Nanobody substitutions against a TfoX N-terminal domain-containing protein

The target is a TfoX N-terminal domain-containing protein from Alphaproteobacteria.

Target sequence: MSLSPDYQEFLAELFEPMGGVRFRKMFGGAGVFRQGLNFAVVADDTLYFKADETTFRDFDDEDCGPFVYSTDPYKAMTGYRLAPERLYDAPDDFTTWARKAFAVAMRADLKKPPAKRKFTG

Starting nanobody, numbered sequentially along its chain: EVQLVESGGGVVQPGGSLRLSCAASGFPFRFLRMSWVRQAPGKGPEWVSSINHNGNRTLYADSVKGRFTISRDNSKNTLYLQMNSLRPEDTALYYCAKERGRRGRFNYSSQGTLVTVSS

Modelled complex:
């Protein structure tokens, strides 16, 4: 399953205040990018935000676990967490969470050698 | 405006079944998590079940697990609750609910649908 046009349009509206957000269709879903950095993924019409140790508690408080893409064998992307669905009806809060996910992507990029960095702005 | 209209309640004997429906309008139902909440006489509201926007994640209160099934039809903007093996303690006014932008806040219909389980 992937990213449906209806769901993409819905998410694009939520991402509008953040600005410069692009979807890149990928095997089994889509990556969500801003300024060259991946900060979220969509799989099976479900949004996951990039997360790290500075934000894991926020997701834990919402009972929002890692992106699991296989259950036999069990495989998960622990750096991506389910976006709380309450945010879909809370555009300002959605933007706050999206910006935090982008900040996670920025921190990860800055840990790379300069020649390997992806940030374009 | 958000409108949630419940139906399908009634009187049934213990062990019986009912299917509740909730017609939704005034919001983008197909992208939002939906829930059933019930309120028994003299008690506060009790969360029963939730289903995410595309239906692939469901949650149930321990008191109803294995007996109740939540589902949705996004093409009809309709939420369902199939209630099997009903017990007298399931007697309550049942509401469908849309989660508001704050965790634990819900929009309710003021009417609900009454389920009475008695011999």
């Amino acid at each position: 399953m992937s990213l449906s046009p209806d769901y993409q349009e819905f998410l694009a509206e939520l991402f509008e205040p953040m600005g410069g957000v692009r979807f890149r269709k990928m095997f089994g879903g889509a990556g969500v990018f801003r300024q060259g950095l991946n900060f979220a993924v969509v799989a099976d019409d479900t949004l996951y935000f990039k997360a790290d140790e500075t934000t894991f508690r926020d997701f834990d408080d919402e009972d929002c676990g890692p992106f699991v893409y296989s259950t036999d064998p069990y495989k998960a992307m622990t750096g991506y967490r389910l976006a709380p669905e309450r945010l879909y009806d809370a555009p300002d809060d959605f933007t706050t969470w999206a910006r935090k996910a982008f900040a996670v992507a920025m921190r990860a990029d800055l840990k790379k050698p300069p020649a390997k960095r992806k940030f374009t702005g | 405006e958000v409108q949630l209209v419940e139906s399908g309640g009634g009187v049934v004997q213990p062990g019986g079944s009912l299917r509740l429906s909730c017609a939704a309008s005034g919001f983008p139902f197909r992208f939002l998590r939906m829930s059933w909440v019930r309120q028994a006489p003299g008690k506060g509201p009790e969360w029963v079940s939730s289903i995410n926007h595309n239906g692939n994640r469901t949650l149930y209160a321990d008191s109803v697990k294995g007996r109740f099934t939540i589902s949705r039809d996004n093409s009809k903007n309709t939420l369902y609750l199939q209630m099997n093996s009903l017990r007298p303690e399931d007697t309550a006014l049942y509401y469908c609910a849309k989660e508001r932008g704050r965790r634990g806040r819900f929009n309710y219909s003021s009417q609900g649908t009454l389920v009475t389980v008695s011999s």

All structures and binding outcomes here are computed, not measured.

Round 1. Problem: In the starting binder, our first incumbent, R30 forms a salt bridge with target D6, and F31 rests against target D6, Y7 and F10. What does R30E/F31G do? Solution: It scores below the incumbent. No reliable pose emerges. An acid facing D6 and the missing aromatic ring could each be responsible.

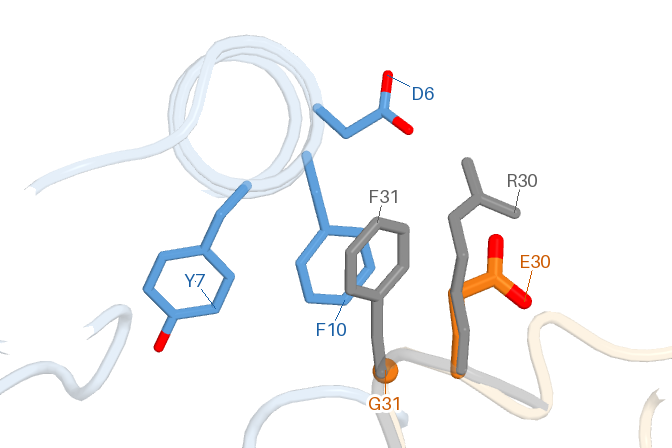
R30E/F31G overlaid on the earlier pose, with old side chains gray, new ones orange, and target D6, Y7 and F10 blue. In every panel, a dashed line is a polar contact in that particular model; the discussion ignores those that don't recur across predictions.

Round 2. Problem: Binder H53 contacts target Y7 and hydrogen-bonds to target E85 and the D45 backbone. The backbone of binder G101 hydrogen-bonds to target R86. How does H53K/G101E fare? Solution: It underperforms in silico, with no dependable placement. Lysine may miss histidine's hydrogen bonds, or replacing glycine may strain its loop.

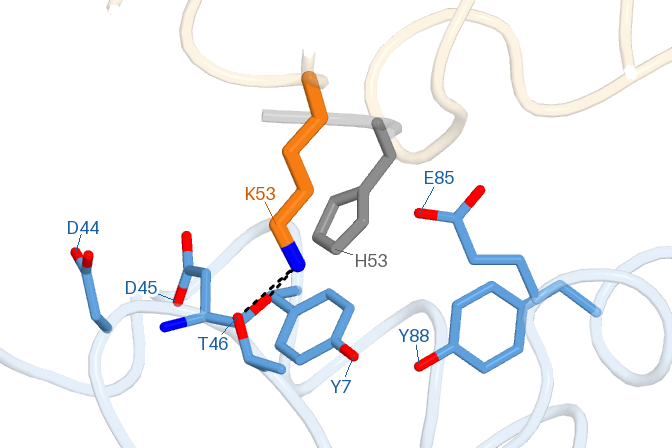
H53K among target Y7, D45 and E85.

Round 3. Problem: What if H53N alone puts a small amide where the binder's ring meets target Y7, D45 and E85? Solution: The variant is a poorer predicted binder, and its pose is uncertain. In this incumbent, the ring's contacts may be hard to spare.

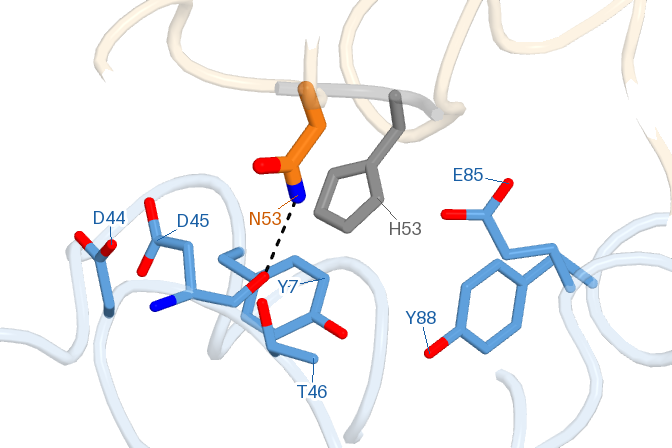
H53N beside target Y7, D45 and E85.

Round 4. Problem: Binder L32 lies against target Y88 and D89, while binder N52 only grazes target E85. What follows from L32G/N52Y? Solution: The pair is predicted to bind more weakly, with no convincing pose. Lost leucine packing and crowding by tyrosine are both plausible causes.

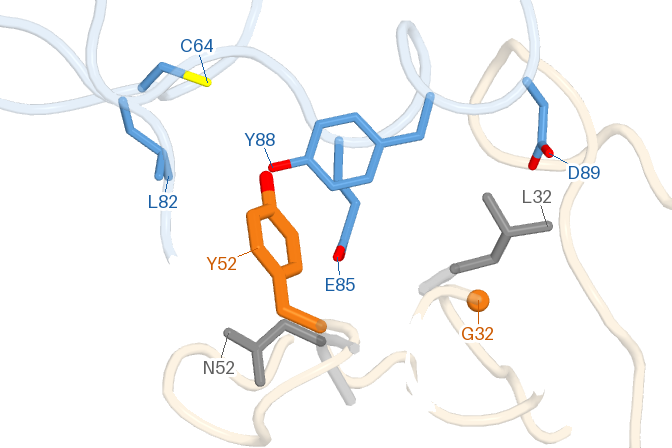
L32G/N52Y near target L82, E85, Y88 and D89.

Round 5. Problem: Binder G101 meets target R86 through its backbone. What happens when G101Y adds an aromatic side chain? Solution: It scores below the incumbent and cannot be placed with confidence. The loop may need glycine's small size or flexibility.

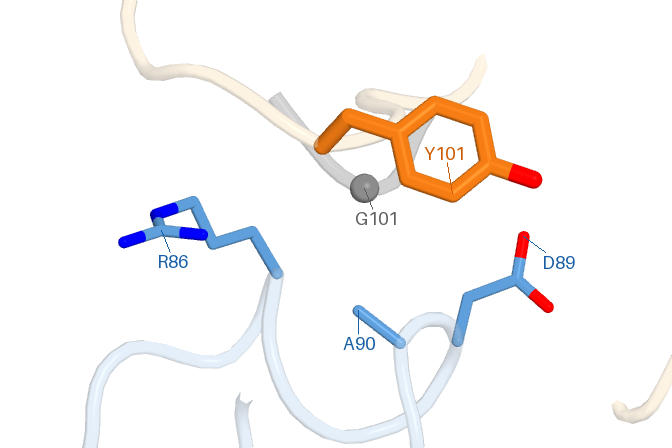
G101Y with target R86, D89 and A90.

Round 6. Problem: Binder H53 engages target Y7, D45 and E85, and binder R57 hydrogen-bonds to target Y48. How do the lysines of H53K/R57K compare? Solution: They give a poorer predicted binder, without a trustworthy pose. Positive charge near target acids may not replace well-aimed hydrogen bonds, though neither substitution is isolated.

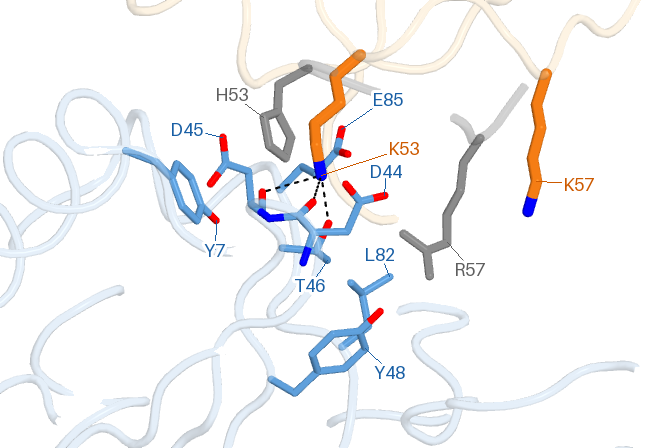
H53K/R57K with target Y7, D45, Y48 and E85.

Round 7. Problem: H53Y offers a different binder ring to target Y7, D45 and E85. Where does it rank? Solution: It underperforms the incumbent in silico, and its placement is unresolved. Tyrosine is larger and lacks histidine's ring nitrogens, so it may fit this polar site badly.

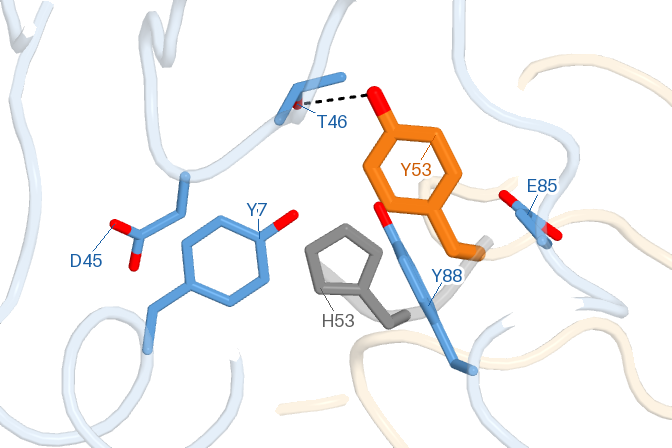
H53Y near target Y7, D45 and E85.

Round 8. Problem: Binder R30 pairs with target D6, and binder N56 hydrogen-bonds to target D44. What does R30K/N56H bring? Solution: It scores above the starting design and becomes the incumbent. K30 keeps the salt bridge and H56 the hydrogen bond. The unchanged contacts do not explain the gain, and neither substitution can take sole credit.

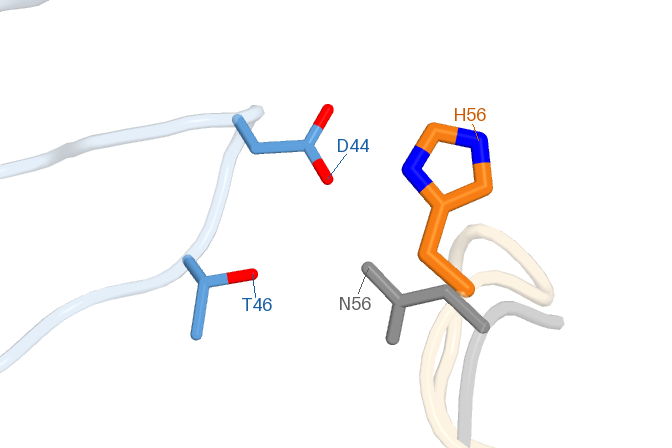
N56H beside target D44 and T46.

Round 9. Problem: In the incumbent, L32 leans on target Y88. What happens when L32R makes this hydrophobic position charged? Solution: The variant is predicted to bind more tightly, and R32 is carried forward with K30 and H56. Arginine still touches Y88, and adds packing and a salt bridge with target D89. Its long hydrocarbon stem probably stands in for leucine while its tip answers the acid.

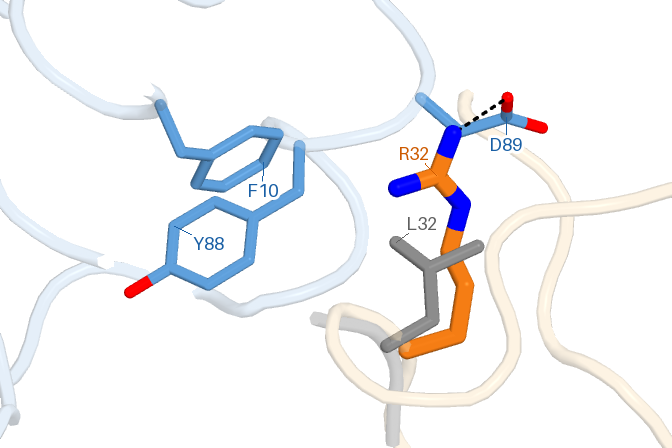
L32R with target F10, Y88 and D89.

Round 10. Problem: Binder G101 still hydrogen-bonds through its backbone to target R86, with target D89 nearby. How does G101R fare? Solution: It scores far below the incumbent, with no credible pose. Repulsion from R86 is possible, but tyrosine also loses here, which points toward a need for glycine itself.

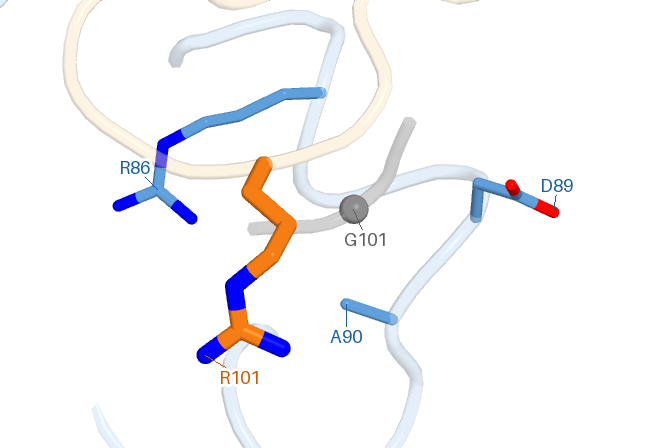
G101R overlaid on the earlier pose, with target R86, D89 and A90.

Round 11. Problem: Binder F31 covers target D6, Y7 and F10. Binder R103 touches target E62 and R86, forming a salt bridge with E62 and a hydrogen bond to the target's D61 backbone. What does F31G/R103N do? Solution: It is a much poorer predicted binder, lacking a reliable pose. Both variants containing F31G lose, suggesting the ring matters, but removing R103 could also account for this result.

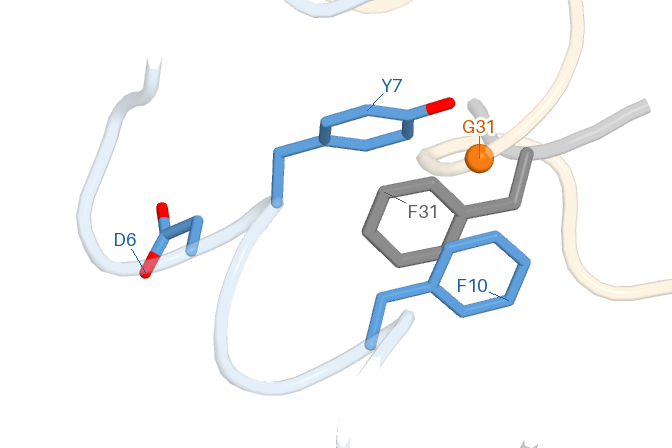
F31G facing target D6, Y7 and F10.

Round 12. Problem: Binder P28 makes no consistent contact with the target. What should we expect from P28A? Solution: It underperforms by a wide margin in silico, and its pose is uncertain. Contacts do not explain this. Proline's rigid ring may shape the loop carrying binder K30, F31 and R32.

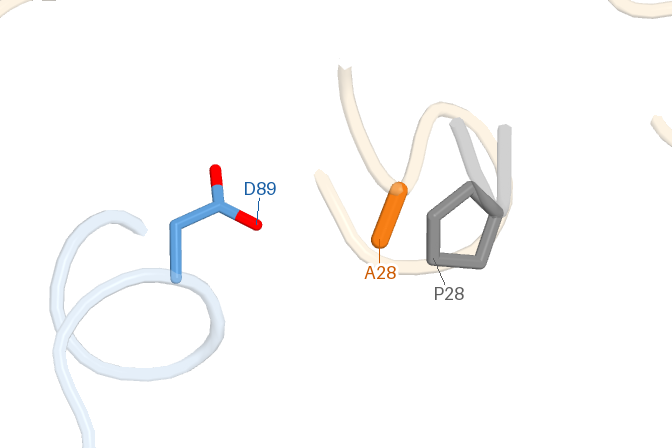
P28A with target D89.

Round 13. Problem: Binder N52 only brushes target T46 and E85. What comes of the longer, charged side chain in N52K? Solution: It is predicted to bind more weakly. K52 gains a salt bridge with target D44 and a hydrogen bond to T46, but the binder shifts. Its P28, R32 and H53 gain packing against target F10, E85 and D45, respectively. Meanwhile, R32 loses packing with target D89, and H53 loses target Y7 and its own backbone's hydrogen bond to E85. The rearrangement may cost more than the new contacts return.

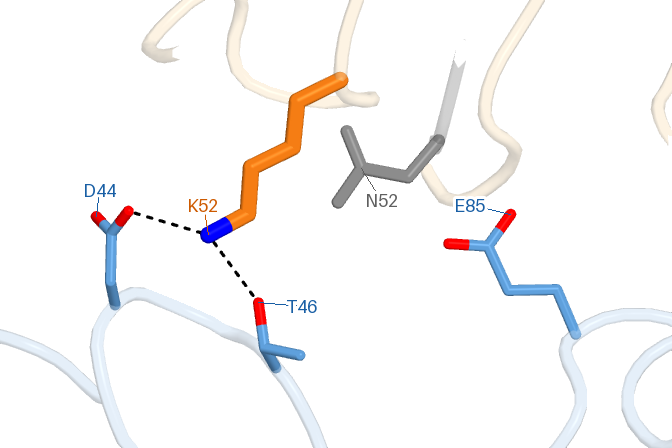
N52K among target D44, T46 and E85.

Round 14. Problem: Binder R32 engages target Y88 and D89, and binder N54 hydrogen-bonds to the target's D44 backbone. How does the more hydrophobic R32V/N54W compare? Solution: It scores far below the incumbent, with no dependable placement. Valine cannot form the salt bridge, and tryptophan may crowd the target's acidic loop; either could explain the drop.

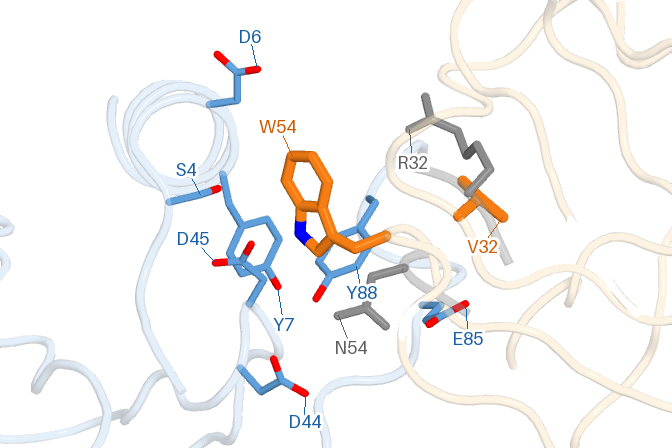
R32V/N54W near target D44, D45, E85 and Y88.

Round 15. Problem: Binder R33 sits against target E85. What does R33M, long but uncharged, change? Solution: It scores about level with the incumbent, so R33 stays. Methionine makes only glancing contact with E85, suggesting that arginine's charge and packing contribute little here.

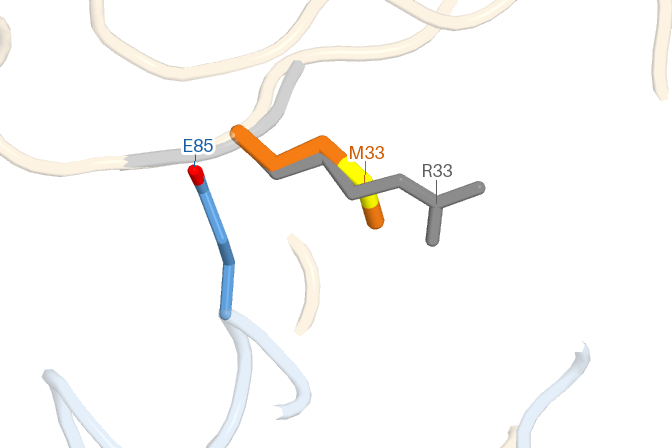
R33M beside target E85.

Round 16. Problem: Binder H53 still contacts target Y7, D45 and E85. What does H53N do in an incumbent carrying K30, R32 and H56? Solution: It outperforms the incumbent in silico and replaces it. N53 keeps only the hydrogen bond to the D45 backbone. The pose moves, and binder R32 now lies against E85, forming a salt bridge with it and a hydrogen bond to its backbone. R32 loses packing with target D89 but retains that salt bridge, while binder E99 and G101 lose their contacts with target R86. Arginine plausibly takes over E85 from histidine, as the leucine present in round 3 cannot.

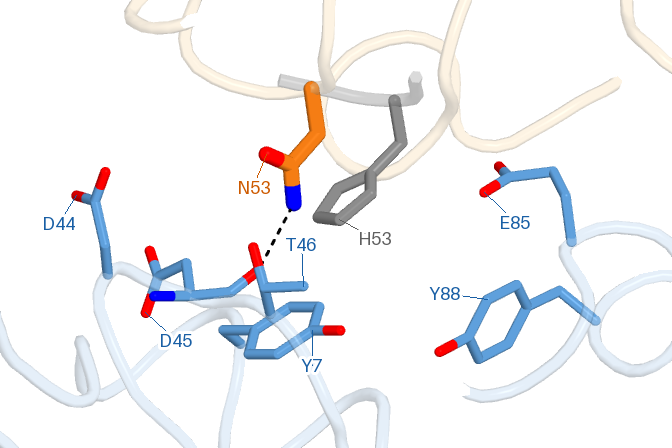
H53N among target Y7, D45 and E85.

The best design overall is R30K/L32R/H53N/N56H. It scores far above the start, with a moderately confident predicted interface.

Final sequence: EVQLVESGGGVVQPGGSLRLSCAASGFPFKFRRMSWVRQAPGKGPEWVSSINNNGHRTLYADSVKGRFTISRDNSKNTLYLQMNSLRPEDTALYYCAKERGRRGRFNYSSQGTLVTVSS

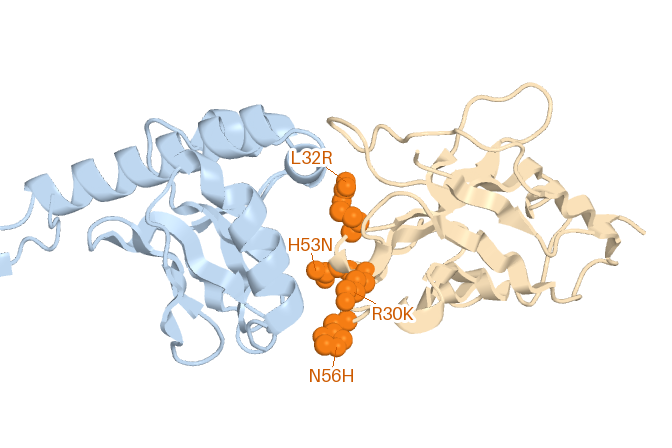
The final complex, with the target pale blue, the binder pale orange, and side chains that differ from the start as orange spheres.

What, then, does this target want? The predictions favor positive charges and hydrogen-bond donors placed precisely against its acids. Binder position 32 does best with arginine, which bridges target E85 and D89 while touching Y88. Position 30 suits a basic residue facing target D6, and binder K98, never varied, also pairs with D89. An aromatic ring at binder position 31 appears to suit target Y7 and F10. Against the target's D44 and D45, the predictions favor the polar binder residues N53, N54 and H56, although N53 helps only alongside the other retained substitutions.

The predictions also favor keeping binder P28 and G101, probably for loop shape, while position 33 tolerates methionine. They disfavor tyrosine at binder position 53 in the starting design, and the paired substitutions that shrink position 31 or 32. Added positive charge is no general remedy: lysine at binder position 52 gains a salt bridge yet gives a poorer predicted binder.